User: The target is an HTH merR-type domain-containing protein from Actinomycetes.

Target sequence: MDANYFDLSDDTPVYVISVAAQLSGLHPQTLRQYDRLGLVCPGRTAGRGRLYSTRDIIQLREVQRLSQEEGINLAGIKRILELENEALRLREEVHRLRAEMQMVRALIRYELPPGA

Starting minibinder sequence: GLSELEKIKKELDKFYKEENKLFDKRKKAVKKEAKSLEKTFKKQGITATSEELQLYAFQNVMASMGKRLNEVMAKVDELEDLLDELEEEEQ

Backbone model:
């Protein structure tokens, strides 16, 4: 729920596997399996092994939810995560394009809105 | 060869079992600590979410245990890396 407790940056790899396992409610061996299958792939650092980001922990929780609550096999879960990432990317692009359109529209009109 | 790969897989399985046992022990200790912290916070008039209590409990438990678990995890990582290298050379 509140991944913000860990949010220095969502993509910063900060958690060793035992902490990530605890925070996601999974065993370390399961986290290793998910990495090998390409479901959730943490960063690696020289000499310290796998480092998980807050975003990785959110994805681990989602994999567990899909497996436990919806009974989806791992191949299906992998596809779901891929589609969710693409949807997020597209949402961000739409947001950016809308902001660009608002800026262009403002430049064409030179009008200030009345009093808010 | 194949005999070396089988020896590594057997040793890795042994360490996986120890890792799981130690992790489960820590998970139980965190649950117990979280219940203790909840009682303490209620006495002090402090509210905290379940997730906050789990995080604080985990931090306390890590201060007092975890050395062997860290050693086992490092050994597992080492053996997995070696196994991956040997399997790539076989292919």
């Amino acid at each position: 729920m509140d991944a913000n407790y860990f949010d220095l940056s969502d993509d910063t790899p900060v958690y060793v596997i035992s902490v990530a396992a605890q925070l996601s409610g999974l065993h370390p061996q399961t986290l290793r399996q998910y990495d090998r299958l390409g479901l959730v792939c943490p960063g690696r650092t020289a000499g310290r092994g796998r480092l998980y980001s807050t975003r990785d922990i959110i994805q681990l929780r989602e994999v567990q939810r899909l497996s436990q609550e919806e009974g989806i096999n791992l191949a299906g879960i992998k596809r779901i995560l891929e589609l969710e990432n693409e949807a997020l990317r597209l949402r961000e692009e739409v947001h950016r394009l809308r902001a660009e359109m608002q800026m262009v529209r403002a430049l064409i009109r030179y009008e200030l809105p009345p009093g808010a | 060869g194949l005999s070396e790969l089988e020896k590594i897989k057997k040793e890795l399985d042994k360490f996986y079992k120890e890792e799981n046992k130690l992790f489960d022990k820590r998970k139980k200790a965190v649950k117990k600590e979280a219940k203790s912290l909840e009682k303490t916070f209620k006495k002090q008039g402090i509210t905290a979410t379940s997730e906050e209590l789990q995080l604080y409990a985990f931090q306390n438990v890590m201060a007092s245990m975890g050395k062997r678990l860290n050693e086992v995890m490092a050994k597992v990582d080492e053996l997995e890396d070696l196994l991956d290298e040997l399997e790539e050379e076989e292919q």

The structures and binding effects here are predicted from computer-built interfaces, not measured.

Characterise the binding outcome of Y16R/F23H in the binder.

Reply: Impaired binding is predicted, so the starting design remains the parent. In its first helix, Tyr16 rests on the target's Gln29, and Phe23 lies against the target's Ala21, Gln22, Leu26, His27 and Pro28. The mutant cannot be placed reliably. Losing the broad, nonpolar face of Phe23 is a plausible cause, but the two mutations cannot be separated.

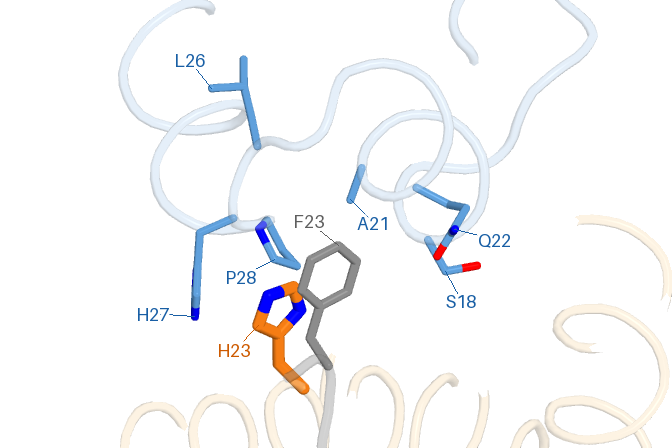
F23H, with the old side chain in gray, the new one in orange, and target residues including Gln22, His27 and Pro28 in blue. In every panel, a dashed line is a polar contact in that particular model; the discussion ignores those that don't recur across predictions.

User: Would L55K tighten or loosen the grip on the target?

Reply: Loosen it, by prediction, and the parent stays. Leu55, in the binder's second helix, only grazes the target's Tyr5, yet lysine leaves no dependable binding arrangement. So faint a contact does not explain the loss.

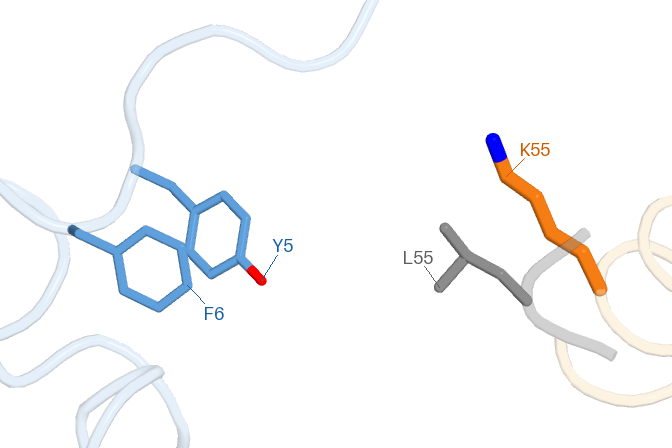
L55K beside the target's Tyr5 and Phe6.

User: Would ordering R26Q give me a better binder than I have now?

Reply: Yes, a far better predicted binder, and it becomes the parent. Arg26, in the first helix, hydrogen bonds to the backbone of the target's Ser18, whereas glutamine bonds to both Ser18 and Gln22. A shorter, neutral amide that can donate and accept hydrogen bonds probably suits this polar spot. The binder's Phe23 also gains contact with Ser18, and its Gln54 and Leu55 with the target's Leu23, though its Glu19 leaves Pro28 and its Asp24 loses a bond to His27.

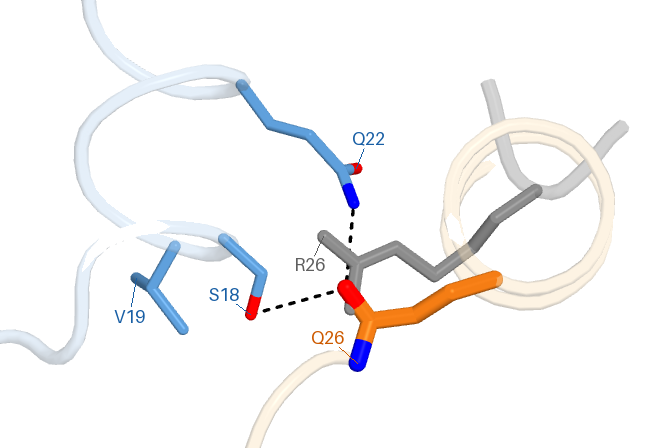
R26Q with the target's Ser18, Val19 and Gln22.

User: Explain what L55Y does to binding.

Reply: It sharply impairs predicted binding, so the parent stands. Leu55 now sits against the target's Leu23, while tyrosine lies against the target's Met1 and Tyr5 instead. The binder's Phe23 and Gln26 lose contacts with Ser18, and its Lys27 leaves Gln22. In this parent, the larger ring seems to unsettle the interface.

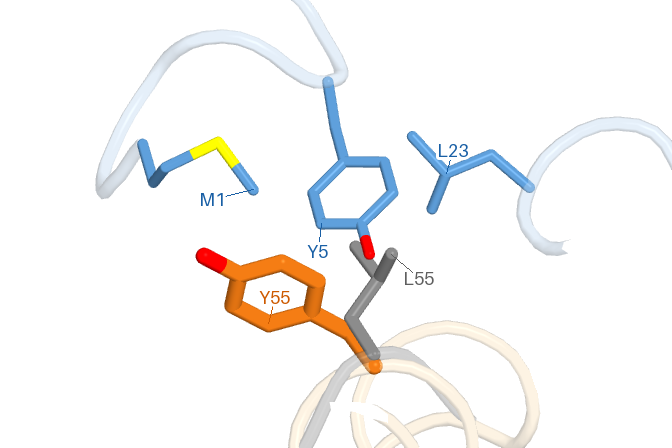
L55Y near the target's Met1, Tyr5 and Leu23, with the old binder overlaid on the new pose.

User: Characterise the binding outcome of L55Y/M73Q/A74I.

Reply: Improved binding is predicted, and all three mutations pass into the new parent. Tyr55 gives up leucine's contact with the target's Leu23 and finds no stable partner. In the third helix, Gln73 lies against the target's Ile17 and Ser18 as methionine did, while Ile74 reaches the target's Gly47 and Arg48, where alanine had no lasting contact. The binder's Gln26 also engages Ser18 more fully. Since L55Y alone hurts, the gain presumably depends on one or both of its companions.

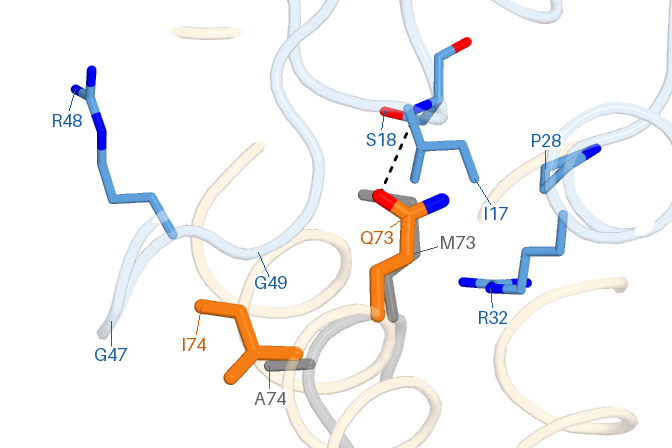
M73Q/A74I with target residues including Ile17, Ser18, Gly47 and Arg48.

User: Would D77Q/E80H tighten or loosen the grip?

Reply: Loosen it greatly, the prediction says, and the parent is kept. In the third helix, Asp77 forms salt bridges with the target's Arg32 and Arg50, and Glu80 with its Arg36. Without them, no reliable pose emerges. That arginine cluster probably needs negative charge opposite it.

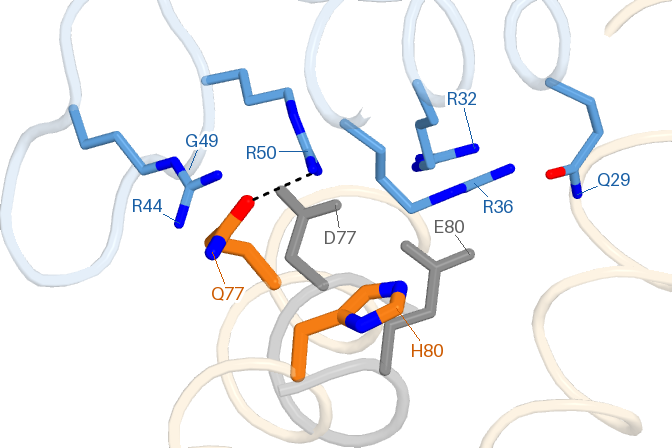
D77Q/E80H facing the target's Arg32, Arg36, Arg44 and Arg50.

User: Would ordering I74H give me a better binder?

Reply: No, a worse predicted binder, so Ile74 stays. Histidine keeps isoleucine's contacts with the target's Gly47 and Arg48 and adds hydrogen bonds to the backbone of Gly47 and Gly49. The contacts alone do not explain the drop, though the new bonds may fail to repay the cost of taking a polar ring out of water.

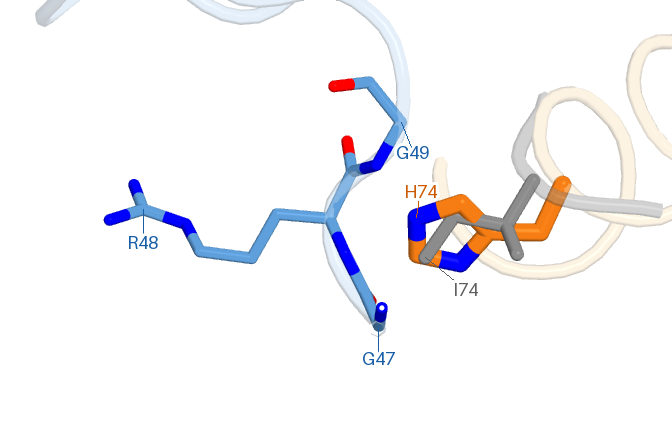
I74H against the target's Gly47, Arg48 and Gly49.

User: Explain what F58Y/V76A/E80S does to binding.

Reply: It impairs predicted binding, and none of the three is kept. In the second helix, Phe58 covers the target's Val19, Gln22 and Leu23, but tyrosine misses Leu23. Ala76 only brushes the target's Arg32, which valine leans on, and Ser80 forfeits the salt bridge to Arg36. The binder's Gln26 also leaves Ser18. Any of these losses could contribute.

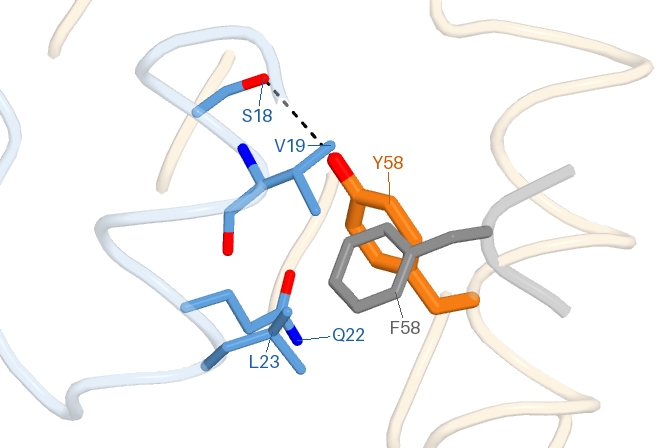
F58Y with the target's Ser18, Val19, Gln22 and Leu23.

User: Characterise the binding outcome of Y16A/Q26M/L69I.

Reply: Heavily impaired binding is predicted, leaving the parent in place. Ala16 hardly reaches the target's Gln29, Met26 loses glutamine's hydrogen bonds to the target's Ser18 and Gln22, and Ile69, in the third helix, mostly loses leucine's contact with Ser18. Methionine's lack of an amide is a likely factor, but all three positions lose contact together.

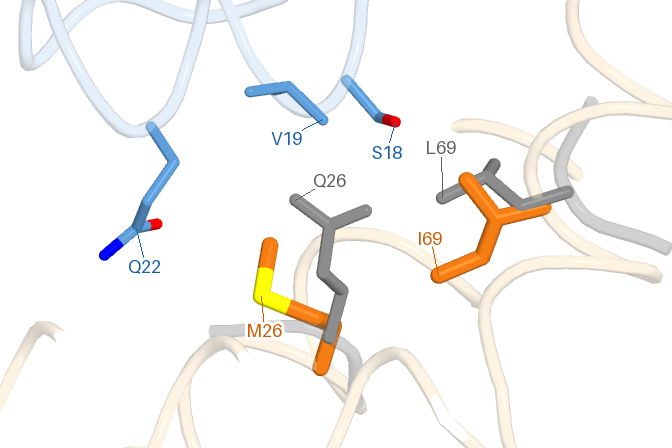
Q26M/L69I with the target's Ser18, Val19 and Gln22.

User: Would E19R tighten or loosen the grip?

Reply: It is expected to loosen it severely, so Glu19 stays. This first-helix residue rests on the target's Pro28 and forms a salt bridge with its Arg32. With arginine there, the complex has no trustworthy pose, probably because attraction to Arg32 turns into repulsion.

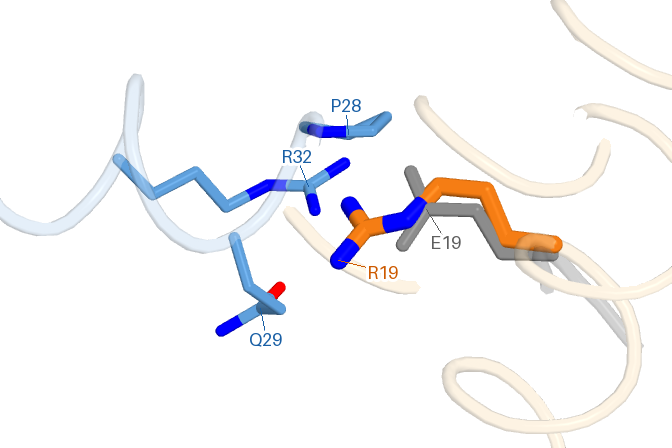
E19R overlaid on the parent's pose, near the target's Pro28, Gln29 and Arg32.

User: Would ordering Q73M/D77E give me a better binder?

Reply: No, the prediction is a worse binder, and the parent holds. Met73 touches the target's Ile17 and Ser18 just as glutamine does. Glu77 keeps the bridges to the target's Arg32 and Arg50 and adds contact with Gly49 and the Arg50 backbone. However, the pose shifts, and the binder's Asn20 loses His27 while its Phe23 loses Ser18 and Gln22. The longer acid may gain locally at the first helix's expense, though Met73 could share the blame.

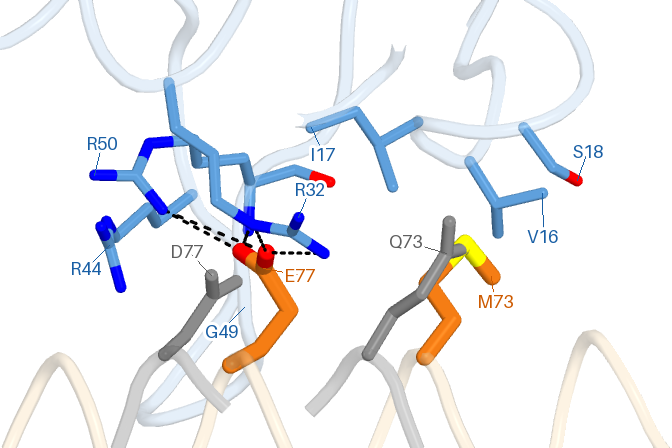
Q73M/D77E with target residues including Ile17, Ser18, Arg32 and Arg50.

User: Explain what V30L/D77E does to binding.

Reply: It impairs predicted binding and is not carried forward. Leu30, in the first helix, touches the target's Gln22 as valine does. Glu77 extends aspartate's salt bridges to include the target's Arg44, but the binder's Gln26 comes away from Ser18. Both Glu77 designs lose first-helix contacts, which suggests aspartate's length fits better, although neither isolates that mutation.

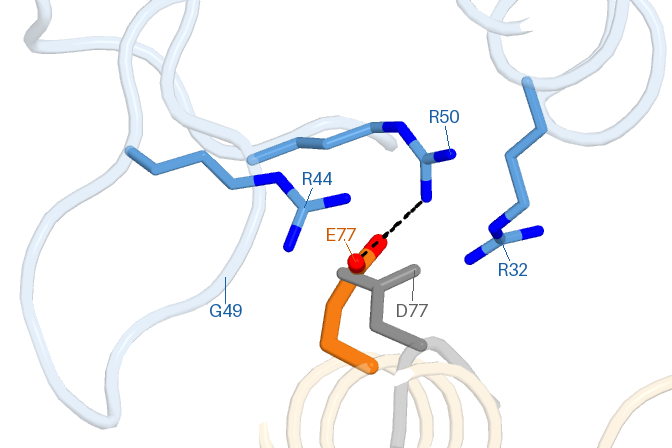
D77E among the target's Arg32, Arg44, Gly49 and Arg50.

User: Characterise the binding outcome of N20S/F58Y/E80Y.

Reply: Strongly impaired binding is predicted, and the parent is unchanged. Ser20 preserves asparagine's hydrogen bond to the target's His27. Tyr58 bonds to the target's Ser18 and keeps Val19, but abandons Gln22 and Leu23. Tyr80 trades the salt bridge with the target's Arg36 for a hydrogen bond and packing. The binder's Gln26 also loses its bond to Gln22. Lost charge and poorer nonpolar cover are both plausible causes.

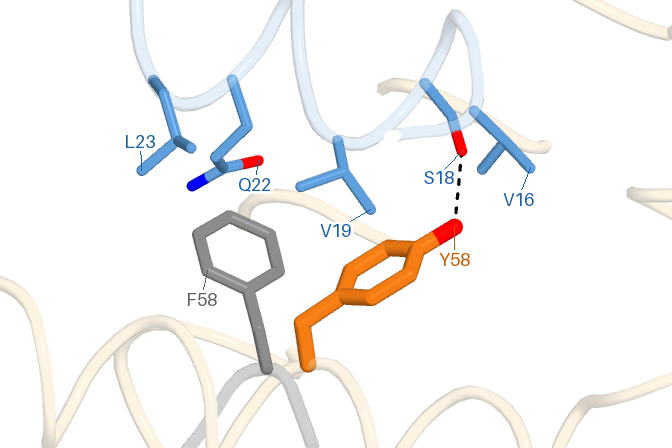
F58Y with target residues including Ser18, Val19, Gln22 and Leu23.

User: Would F58L/V76I tighten or loosen the grip?

Reply: Tighten it, according to the prediction, making this the new parent. Leu58 covers the target's Val19, Gln22 and Leu23 as phenylalanine did, and Ile76 leans on the target's Arg32 as valine did. The binder's Gln54 and Asp77 gain hydrogen bonds to the backbone of Gln22 and Arg50, respectively, although its Gln26 leaves Ser18. The reshaped nonpolar side chains may seat the helices better, but neither can take sole credit.

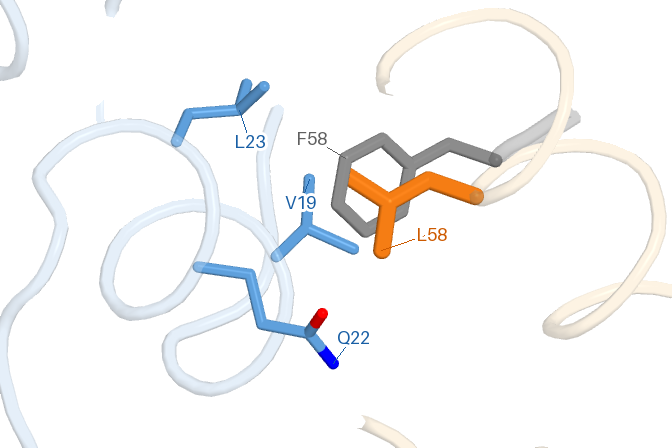
F58L against the target's Val19, Gln22 and Leu23.

User: Would ordering K14A/M62H give me a better binder?

Reply: No, a roughly equivalent one by prediction, so the parent stays. First-helix position 14 has no lasting target contact with either side chain, and His62, in the second helix, touches the target's Val19 as methionine does. The binder's Gln54 loses its bond to Gln22 at no evident cost.

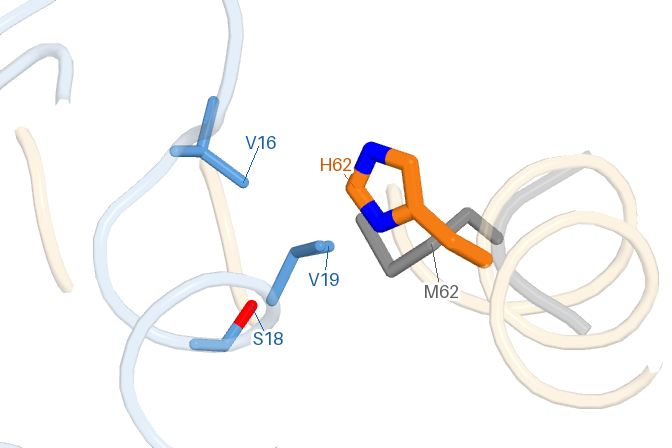
M62H near the target's Val16, Ser18 and Val19.

User: Explain what V30P does to binding.

Reply: It impairs predicted binding, so Val30 is retained. Both side chains only skim the target's Gln22, and the binder's Gln54 again loses its bond there. The contacts explain little, but proline lacks a backbone amide hydrogen and may distort the first helix.

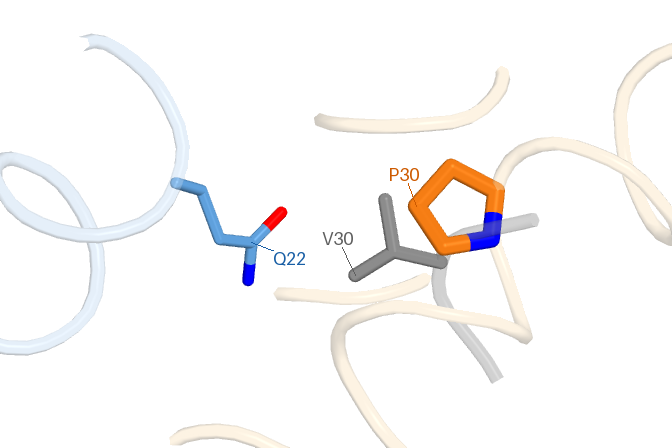
V30P beside the target's Gln22.

User: Characterise the binding outcome of Q59M.

Reply: Essentially unchanged binding is predicted, and the parent is kept. Gln59, in the second helix, has no stable target contact, and methionine merely grazes the target's Val19. The binder's Tyr55 gains a hydrogen bond to Tyr15 while its Gln54 loses the one to Gln22.

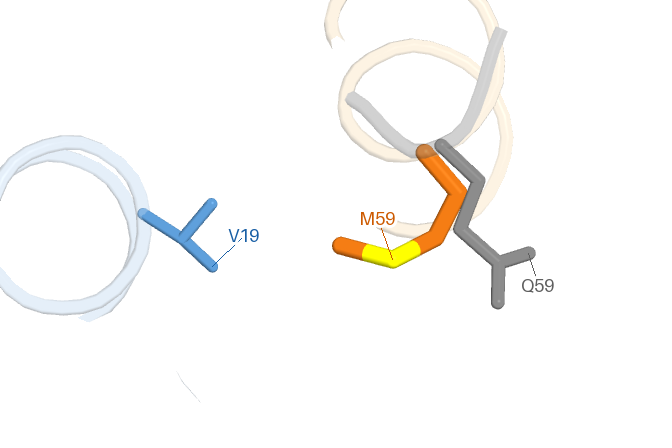
Q59M near the target's Val19.

User: Which design is best overall, and what does this target want from a binder?

Reply: The best carries R26Q/L55Y/F58L/M73Q/A74I/V76I, and is predicted to bind far better than the start, with a confidently modelled interface.

Final sequence: GLSELEKIKKELDKFYKEENKLFDKQKKAVKKEAKSLEKTFKKQGITATSEELQYYALQNVMASMGKRLNEVQIKIDELEDLLDELEEEEQ

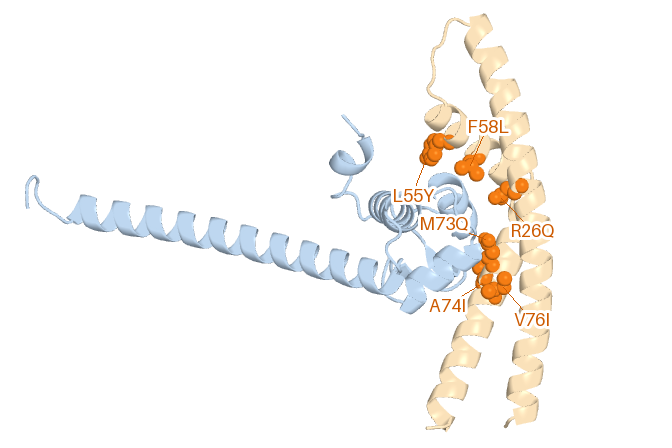
The final complex, with the target in pale blue, the binder in pale orange and the side chains that differ from the start as orange spheres.

The predictions favor acids facing the target's arginines: the binder's Glu19 against Arg32, Asp77 against Arg32 and Arg50, Glu80 against Arg36 and Arg50, and Asp81 against Arg44. They also favor a neutral amide at binder position 26, bonding to the target's Gln22, which is the clearest single gain.

Around these, the favored design uses nonpolar packing: the binder's Phe23 across the target's Ser18, Ala21, Gln22, His27 and Pro28, Leu58 over Val19 and Leu23, Ile74 on the Gly47–Arg48 loop, and Ile76 on Arg32. The binder's Tyr16 rests on Gln29, and its Leu69 and Gln73 on Ser18. Much of this evidence comes from combined mutations, and Tyr55 succeeds only in combination. Binder positions 14, 59 and 62 tolerate the substitutions tried.

The predictions argue against arginine at binder position 19, proline at 30, lysine at 55 and histidine at 74. Less directly, they disfavor tyrosine at 58, lengthening Asp77, and removing the charges at 77 and 80.